Binder changes against a hemerythrin-like domain-containing protein

The starting design is an 83-residue minibinder that rests its third and fourth helices against a mostly helical face of a hemerythrin-like domain-containing protein from Bacteroidota. All structures and binding verdicts here are computed, not measured.

Target: MALKRDEALQPLSRQHHQGLLVSLFLSNGLKKGVASKPMRDFILQFWQDDLLKHFEAEEQVLVPFAKPYAILEPLITRMLLEHQQIVLLINRINNEARAEQLETIKEFADKLEQHIRFEERELFEQMQISLSAEDMSVLNFAFSAQTEKDFCVRYPDKFWE

Starting design: NKSKEIGKEFVRKIVEAMGLSEKDVGKLSDSSKEFLKELGKLPNPMPKLSDEKIIATFDYKIKNTKDPELKKILKFVKNYLLQ

Folding the sequences together gives this model.
Amino acid sequence: MALKRDEALQPLSRQHHQGLLVSLFLSNGLKKGVASKPMRDFILQFWQDDLLKHFEAEEQVLVPFAKPYAILEPLITRMLLEHQQIVLLINRINNEARAEQLETIKEFADKLEQHIRFEERELFEQMQISLSAEDMSVLNFAFSAQTEKDFCVRYPDKFWE
Amino acid sequence: NKSKEIGKEFVRKIVEAMGLSEKDVGKLSDSSKEFLKELGKLPNPMPKLSDEKIIATFDYKIKNTKDPELKKILKFVKNYLLQ
């Protein structure tokens, strides 16, 4: 069943779909016994090209719009914490020895999926309920004219296939 | 409809405050024209938005545009709304 997502949040939800594909492809690579290097390179490129900007949009735009609503406070706090946790995993993958990278890659894939599901099922749902129509119109304006990138389509080494 | 007319009036006041004629607007970049069109879709009156929301919105758009003409317009509109 298609998720009913407010137009203002649809750009972020499309980015979430790419993130879910990233998680799935990593899980498939792990199952197939793919070496850590191709999967590590994939994660680092995803961070640099897409995920960093996605976190910035959520932190710099959604947080100020959510701040007046007490019901959103614990959800925003969780989002910010999970962003920090994901960044720490990316830093570990970038810096640790190869022997440890496969475990960290699995942890990243699982955390990314859980985080996206939290944002879609809890945070974005509650934002649509809580924010005014005016707030949603301004969010739609803030995110308009953004070029959407299909990261997984563009990435050349399809190790998960 | 009334929402569309309110948005057009808001953009007209912004363009006037910038000192631009209709002819001058026609000379703007495509991205600047698209911004003004999108701005006209916003609900008016904008005074219901807090300064923090205005700053967040415009700073994000400024950061994410490459067009120097549009950056200048975005900064002008941000300051117009905050006064």

Binder F35, E38, L39 and L42 on helix 3 gather around target F141, and loop residue L49 meets target V138. On helix 4, binder T57 and K61 cover target F141 and A142, while Y60 lies on target A57, V61 and F143. Binder K53 and K63 form salt bridges with target D135 and E56, respectively.

1. F35Y, E38S and F58M vs. the running best (predicted binding): a large advantage to the running best. Y35 still lies on target F141, but the short S38 only grazes it and loses the hydrogen bond to target S144. M58 gives up a faint F141 contact, and binder T57 shifts from that ring to target F65. Thinner coverage of F141 may be the cost, though no single change can be blamed.

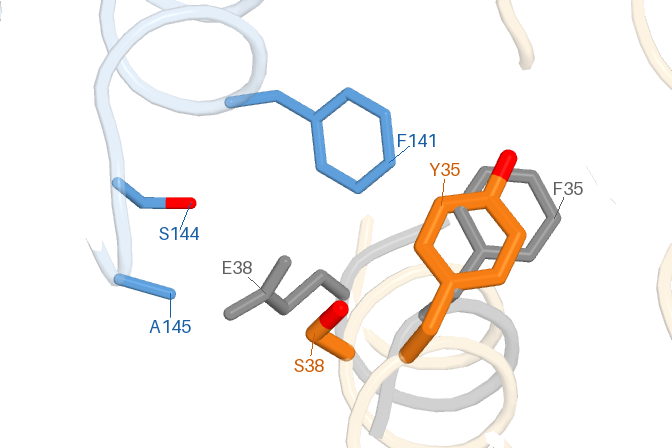
E38S and F35Y near target F141, S144 and A145, with old side chains gray, new ones orange and target residues blue. In every panel, a dashed line is a polar contact in that particular model; some don't hold up in repeat predictions, and the text doesn't count them.

2. If L42Y and K48R are made, the binder is predicted to bind about equally well. Y42 leaves target F141, as do binder E38 and L39. In exchange, R48 forms a salt bridge with target E134, and binder P45 settles against target E134 and V138. The gains and losses may cancel.

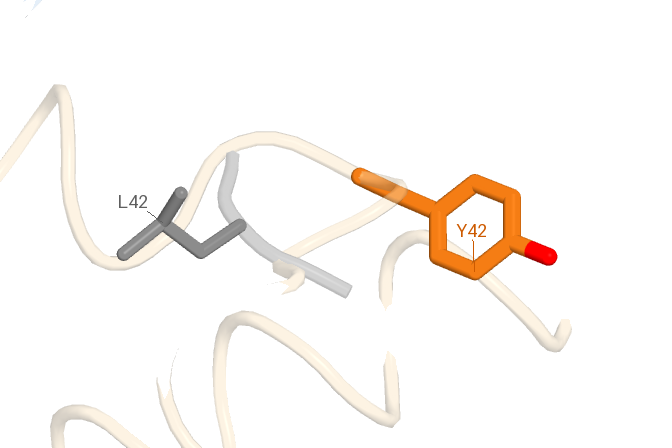
L42Y, with the old binder laid onto the new pose and no target residue close enough to draw.

3. Following E38H, the modelled complex is about equally stable. Histidine keeps the contact with target F141 but drops the hydrogen bond to target S144, and binder L39 slips off F141. That hydrogen bond looks dispensable.

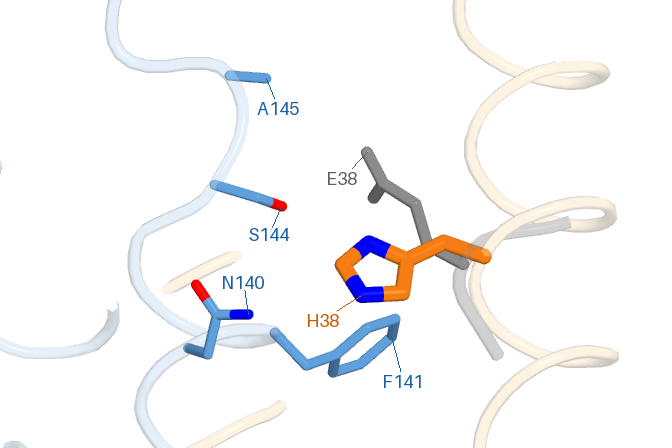
E38H beside target N140, F141, S144 and A145.

4. K48R and A56E vs. the running best (predicted binding): the running best wins by a wide margin. R48 finds no lasting partner this time. Binder E56 keeps alanine's contact with target P64 and adds a hydrogen bond to target Q60, while binder E38 loses target F141. Since K48R was part of a tie earlier, suspicion falls on A56E, perhaps too bulky for this spot.

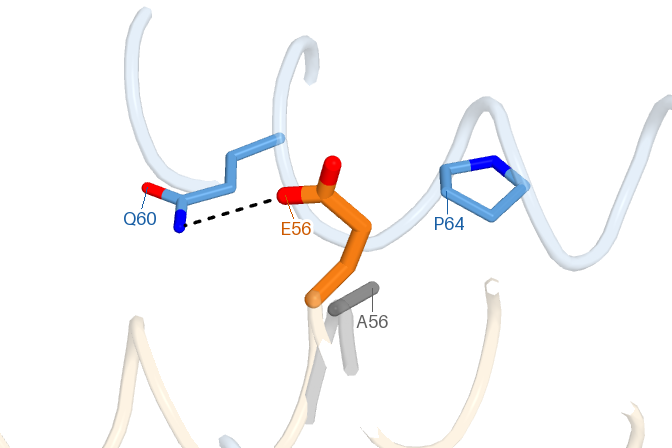
A56E beside target Q60 and P64.

5. If L49A, K53E and F58L are made, the binder is expected to bind far worse. The variant has no reliable placement, so its contacts cannot be read. Binder L49 had covered target V138, K53 had touched target F65 and paired with D135, and F58 had brushed target F141. Shrinking two hydrophobic side chains and putting an acid near D135 are all plausible liabilities.

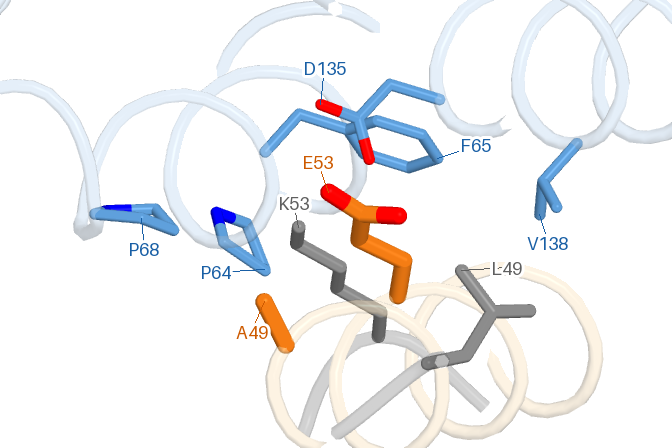
K53E and L49A with target P64, F65, D135 and V138.

6. Following T57V, the predicted complex is more stable. Valine keeps threonine's contacts with target F141 and A142 and adds target F65. The two side chains have nearly the same shape, but valine has a methyl in place of the hydroxyl, which probably suits these nonpolar neighbours. T57V is carried forward into the new running best.

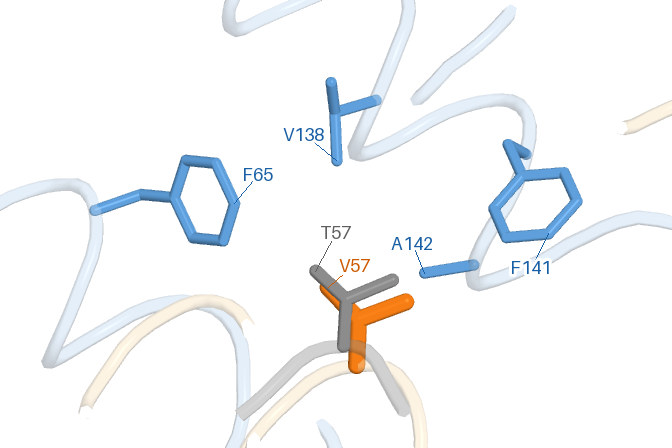
T57V among target F65, V138, F141 and A142.

7. L39W and V57I vs. the running best (predicted binding): roughly a tie. W39 meets target F141 as leucine did, and binder I57 touches the same three target residues as valine. Binder E38, L42 and F58 pick up contacts, yet the extra bulk brings no clear benefit, so L39 and V57 stay.

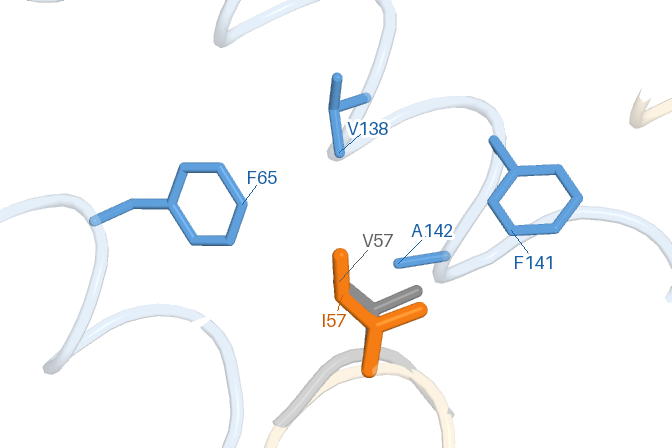
V57I among target F65, V138, F141 and A142.

8. If E38K and K61N are made, the binder is predicted to bind worse. K38 holds on to target F141 and adds packing and a hydrogen bond at target S144. Binder K61 had laid its long chain over target F141 and A142 and bonded to the F141 backbone, whereas N61 manages only a hydrogen bond to the A142 backbone. The lost packing is the likelier cause, though it is not isolated.

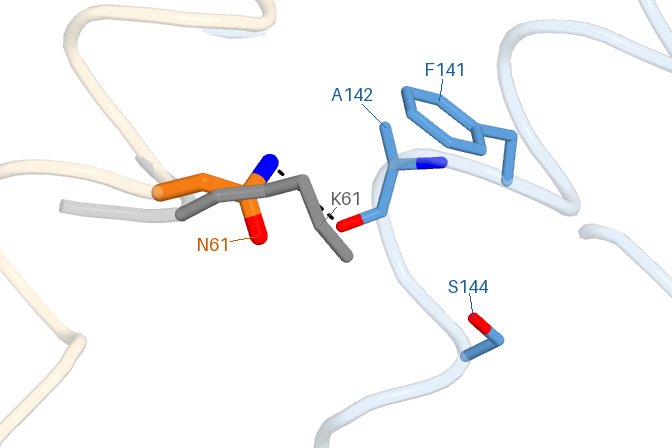
K61N beside target F141, A142 and S144.

9. Following K48E, the computed stability of the complex is about the same. Neither lysine nor glutamate keeps a lasting contact with the target from this helix 3 position, which probably explains why reversing the charge matters so little.

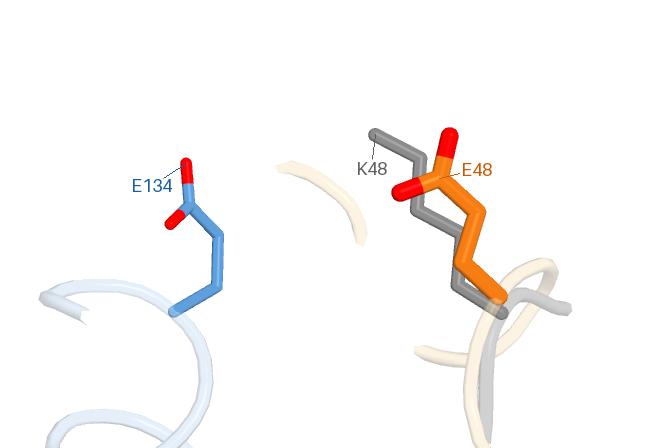
K48E with target E134.

10. A56Y and Y60S vs. the running best (predicted binding): the running best is far ahead. Y56 still touches target P64, but binder E52 loses P64 and its salt bridge with target K67. Binder Y60 had spanned target A57, V61, A142 and F143 and hydrogen bonded to Q146, while S60 just brushes V61. Removing the ring probably empties a hydrophobic patch, and bulk at binder position 56 may add to the harm.

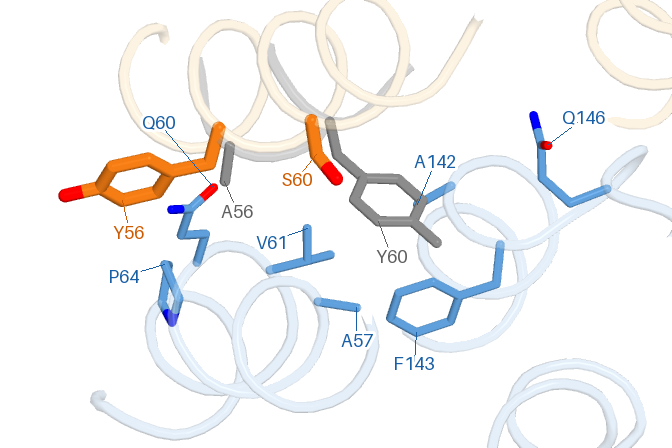
Y60S and A56Y with target A57, V61, P64, A142, F143 and Q146.

11. If L42E is made, the binder should bind about equally well, according to the prediction. Leucine lay on target S137 and F141, while glutamate makes no lasting contact, and binder E38 and L39 also leave F141. New contacts may compensate: binder P45 reaches target E134, V57 reaches target V138, and K61 bonds to the target S144 backbone.

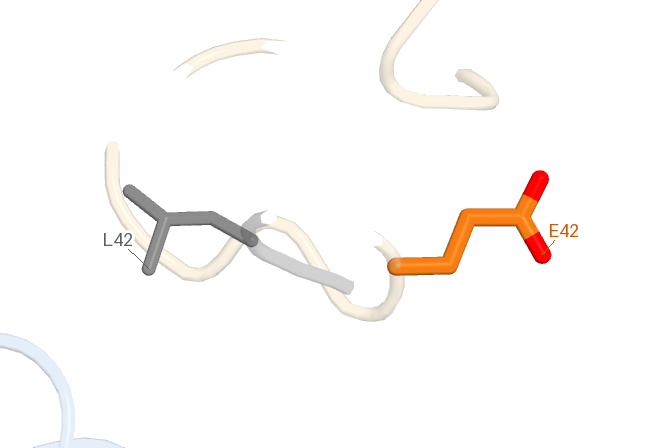
L42E, with the old binder laid onto the new pose and no target residue near enough to show.

12. Following L42A and Y60F, the modelled complex is about as stable as before. A42 drops away from the target much as E42 did. Binder F60 loses target A142 and the hydrogen bond to Q146 but stays on target A57, V61 and F143. This suggests that the ring matters more than its hydroxyl. The running best still differs from the start only by T57V.

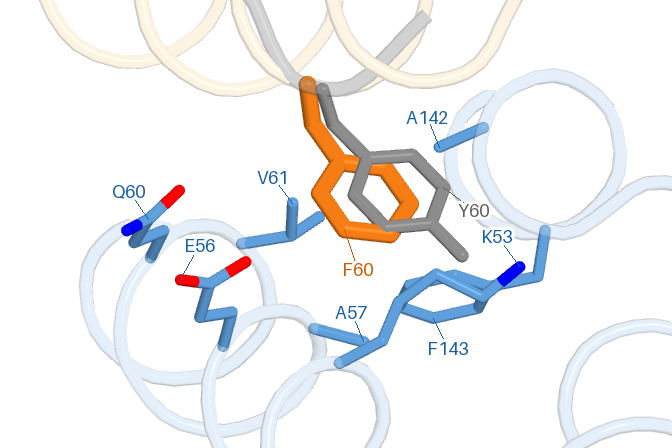
Y60F among target A57, V61, A142 and F143.

13. F35V and A56G vs. the running best (predicted binding): advantage to the variant. The smaller V35 still reaches target F141. G56 gives up target P64 and only skims target Q60 and V61, while binder Y60 gains target E56 and binder E38 bonds to target S144. Losing alanine's methyl may let helix 4 sit more comfortably, although F35V could also be responsible. Both changes are kept.

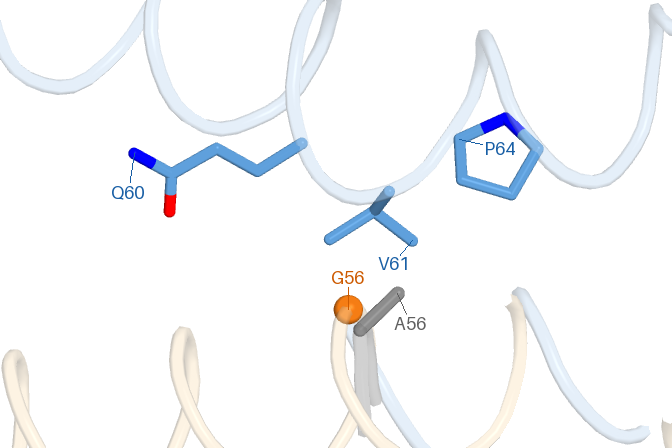
A56G beside target Q60, V61 and P64.

14. If I6K, E38H and P43S are made, the binder is predicted to bind better. Position 6, on helix 1, has no lasting target contact before or after. H38 trades the target S144 hydrogen bond for packing on target N140 and keeps F141. S43 lets go of target S137, binder P45 gains target E134, and binder K53 loses its salt bridge to target D135. These contacts do not clearly explain the gain, and E38H alone was a tie earlier. All three are carried forward.

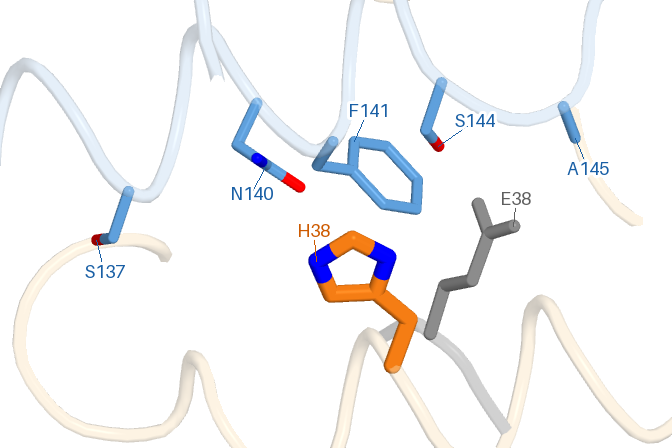
E38H with target S137, N140, F141 and S144.

15. Following L42I, P45K and E52F, the predicted complex is less stable. I42 keeps leucine's contacts, and K45 keeps proline's while adding a salt bridge to target D135. F52 stays on target P64 but loses packing and a salt bridge with target K67, and binder M46 leaves target F141. Those losses, or a shift in helix 3 without its proline, may outweigh the new charge pair.

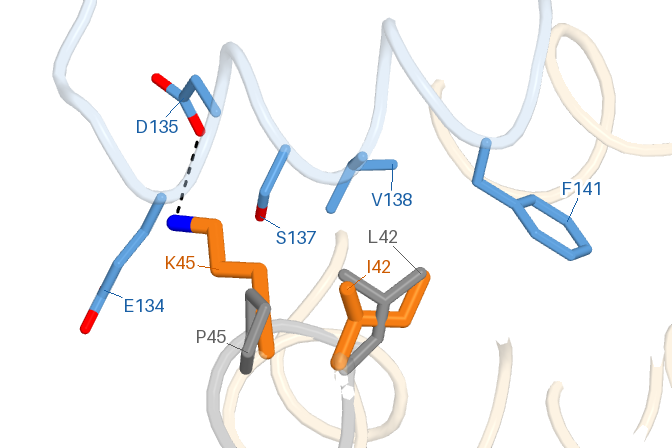
P45K and L42I with target E134, D135, S137, V138 and F141.

16. L39R, K53I and Y60I vs. the running best (predicted binding): a large advantage to the running best. No dependable binding arrangement emerges. Binder L39 had packed against target F141, K53 against target P64 and F65, and Y60 against target A57, V61 and F143. Putting a charge beside F141 or removing the aromatic ring could hurt, as could replacing the lysine, but the effects cannot be separated.

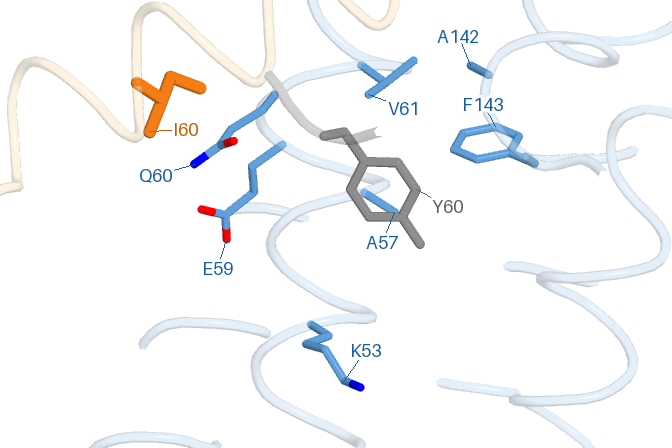
Y60I, laid onto the earlier design's pose, with target A57, V61, A142 and F143.

The best design overall comes from trial 14 and carries I6K, F35V, E38H, P43S, A56G and T57V. It is predicted to bind far better than the start, with a confidently modelled interface.

Final design: NKSKEKGKEFVRKIVEAMGLSEKDVGKLSDSSKEVLKHLGKLSNPMPKLSDEKIIGVFDYKIKNTKDPELKKILKFVKNYLLQ

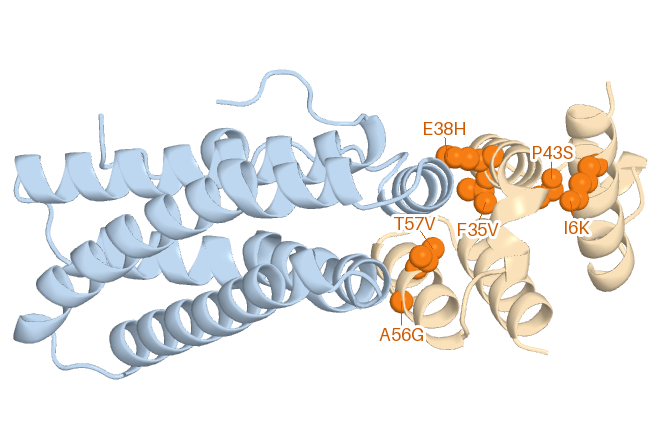
The final complex, with the target pale blue, the binder pale orange and side chains that differ from the start as orange spheres.

The predictions favor a binder that surrounds target F141 with nonpolar surface and extends over target F65, A142 and the patch around V61. The clearest preference is a branched hydrophobic side chain at binder position 57, the only place where a lone change helped.

Evidence from combined changes favors an aromatic ring at binder position 60, a long lysine at 61 and very little side chain at 56. It also supports keeping binder L49, E52 and K53, which together meet target P64, F65, K67 and V138. Binder positions 42 and 48 are tolerant, and valine suffices at 35.

Avoid bulk at binder position 56, loss of the ring at 60, and trading established packing for an extra hydrogen bond or salt bridge, since each accompanied weaker predicted binding.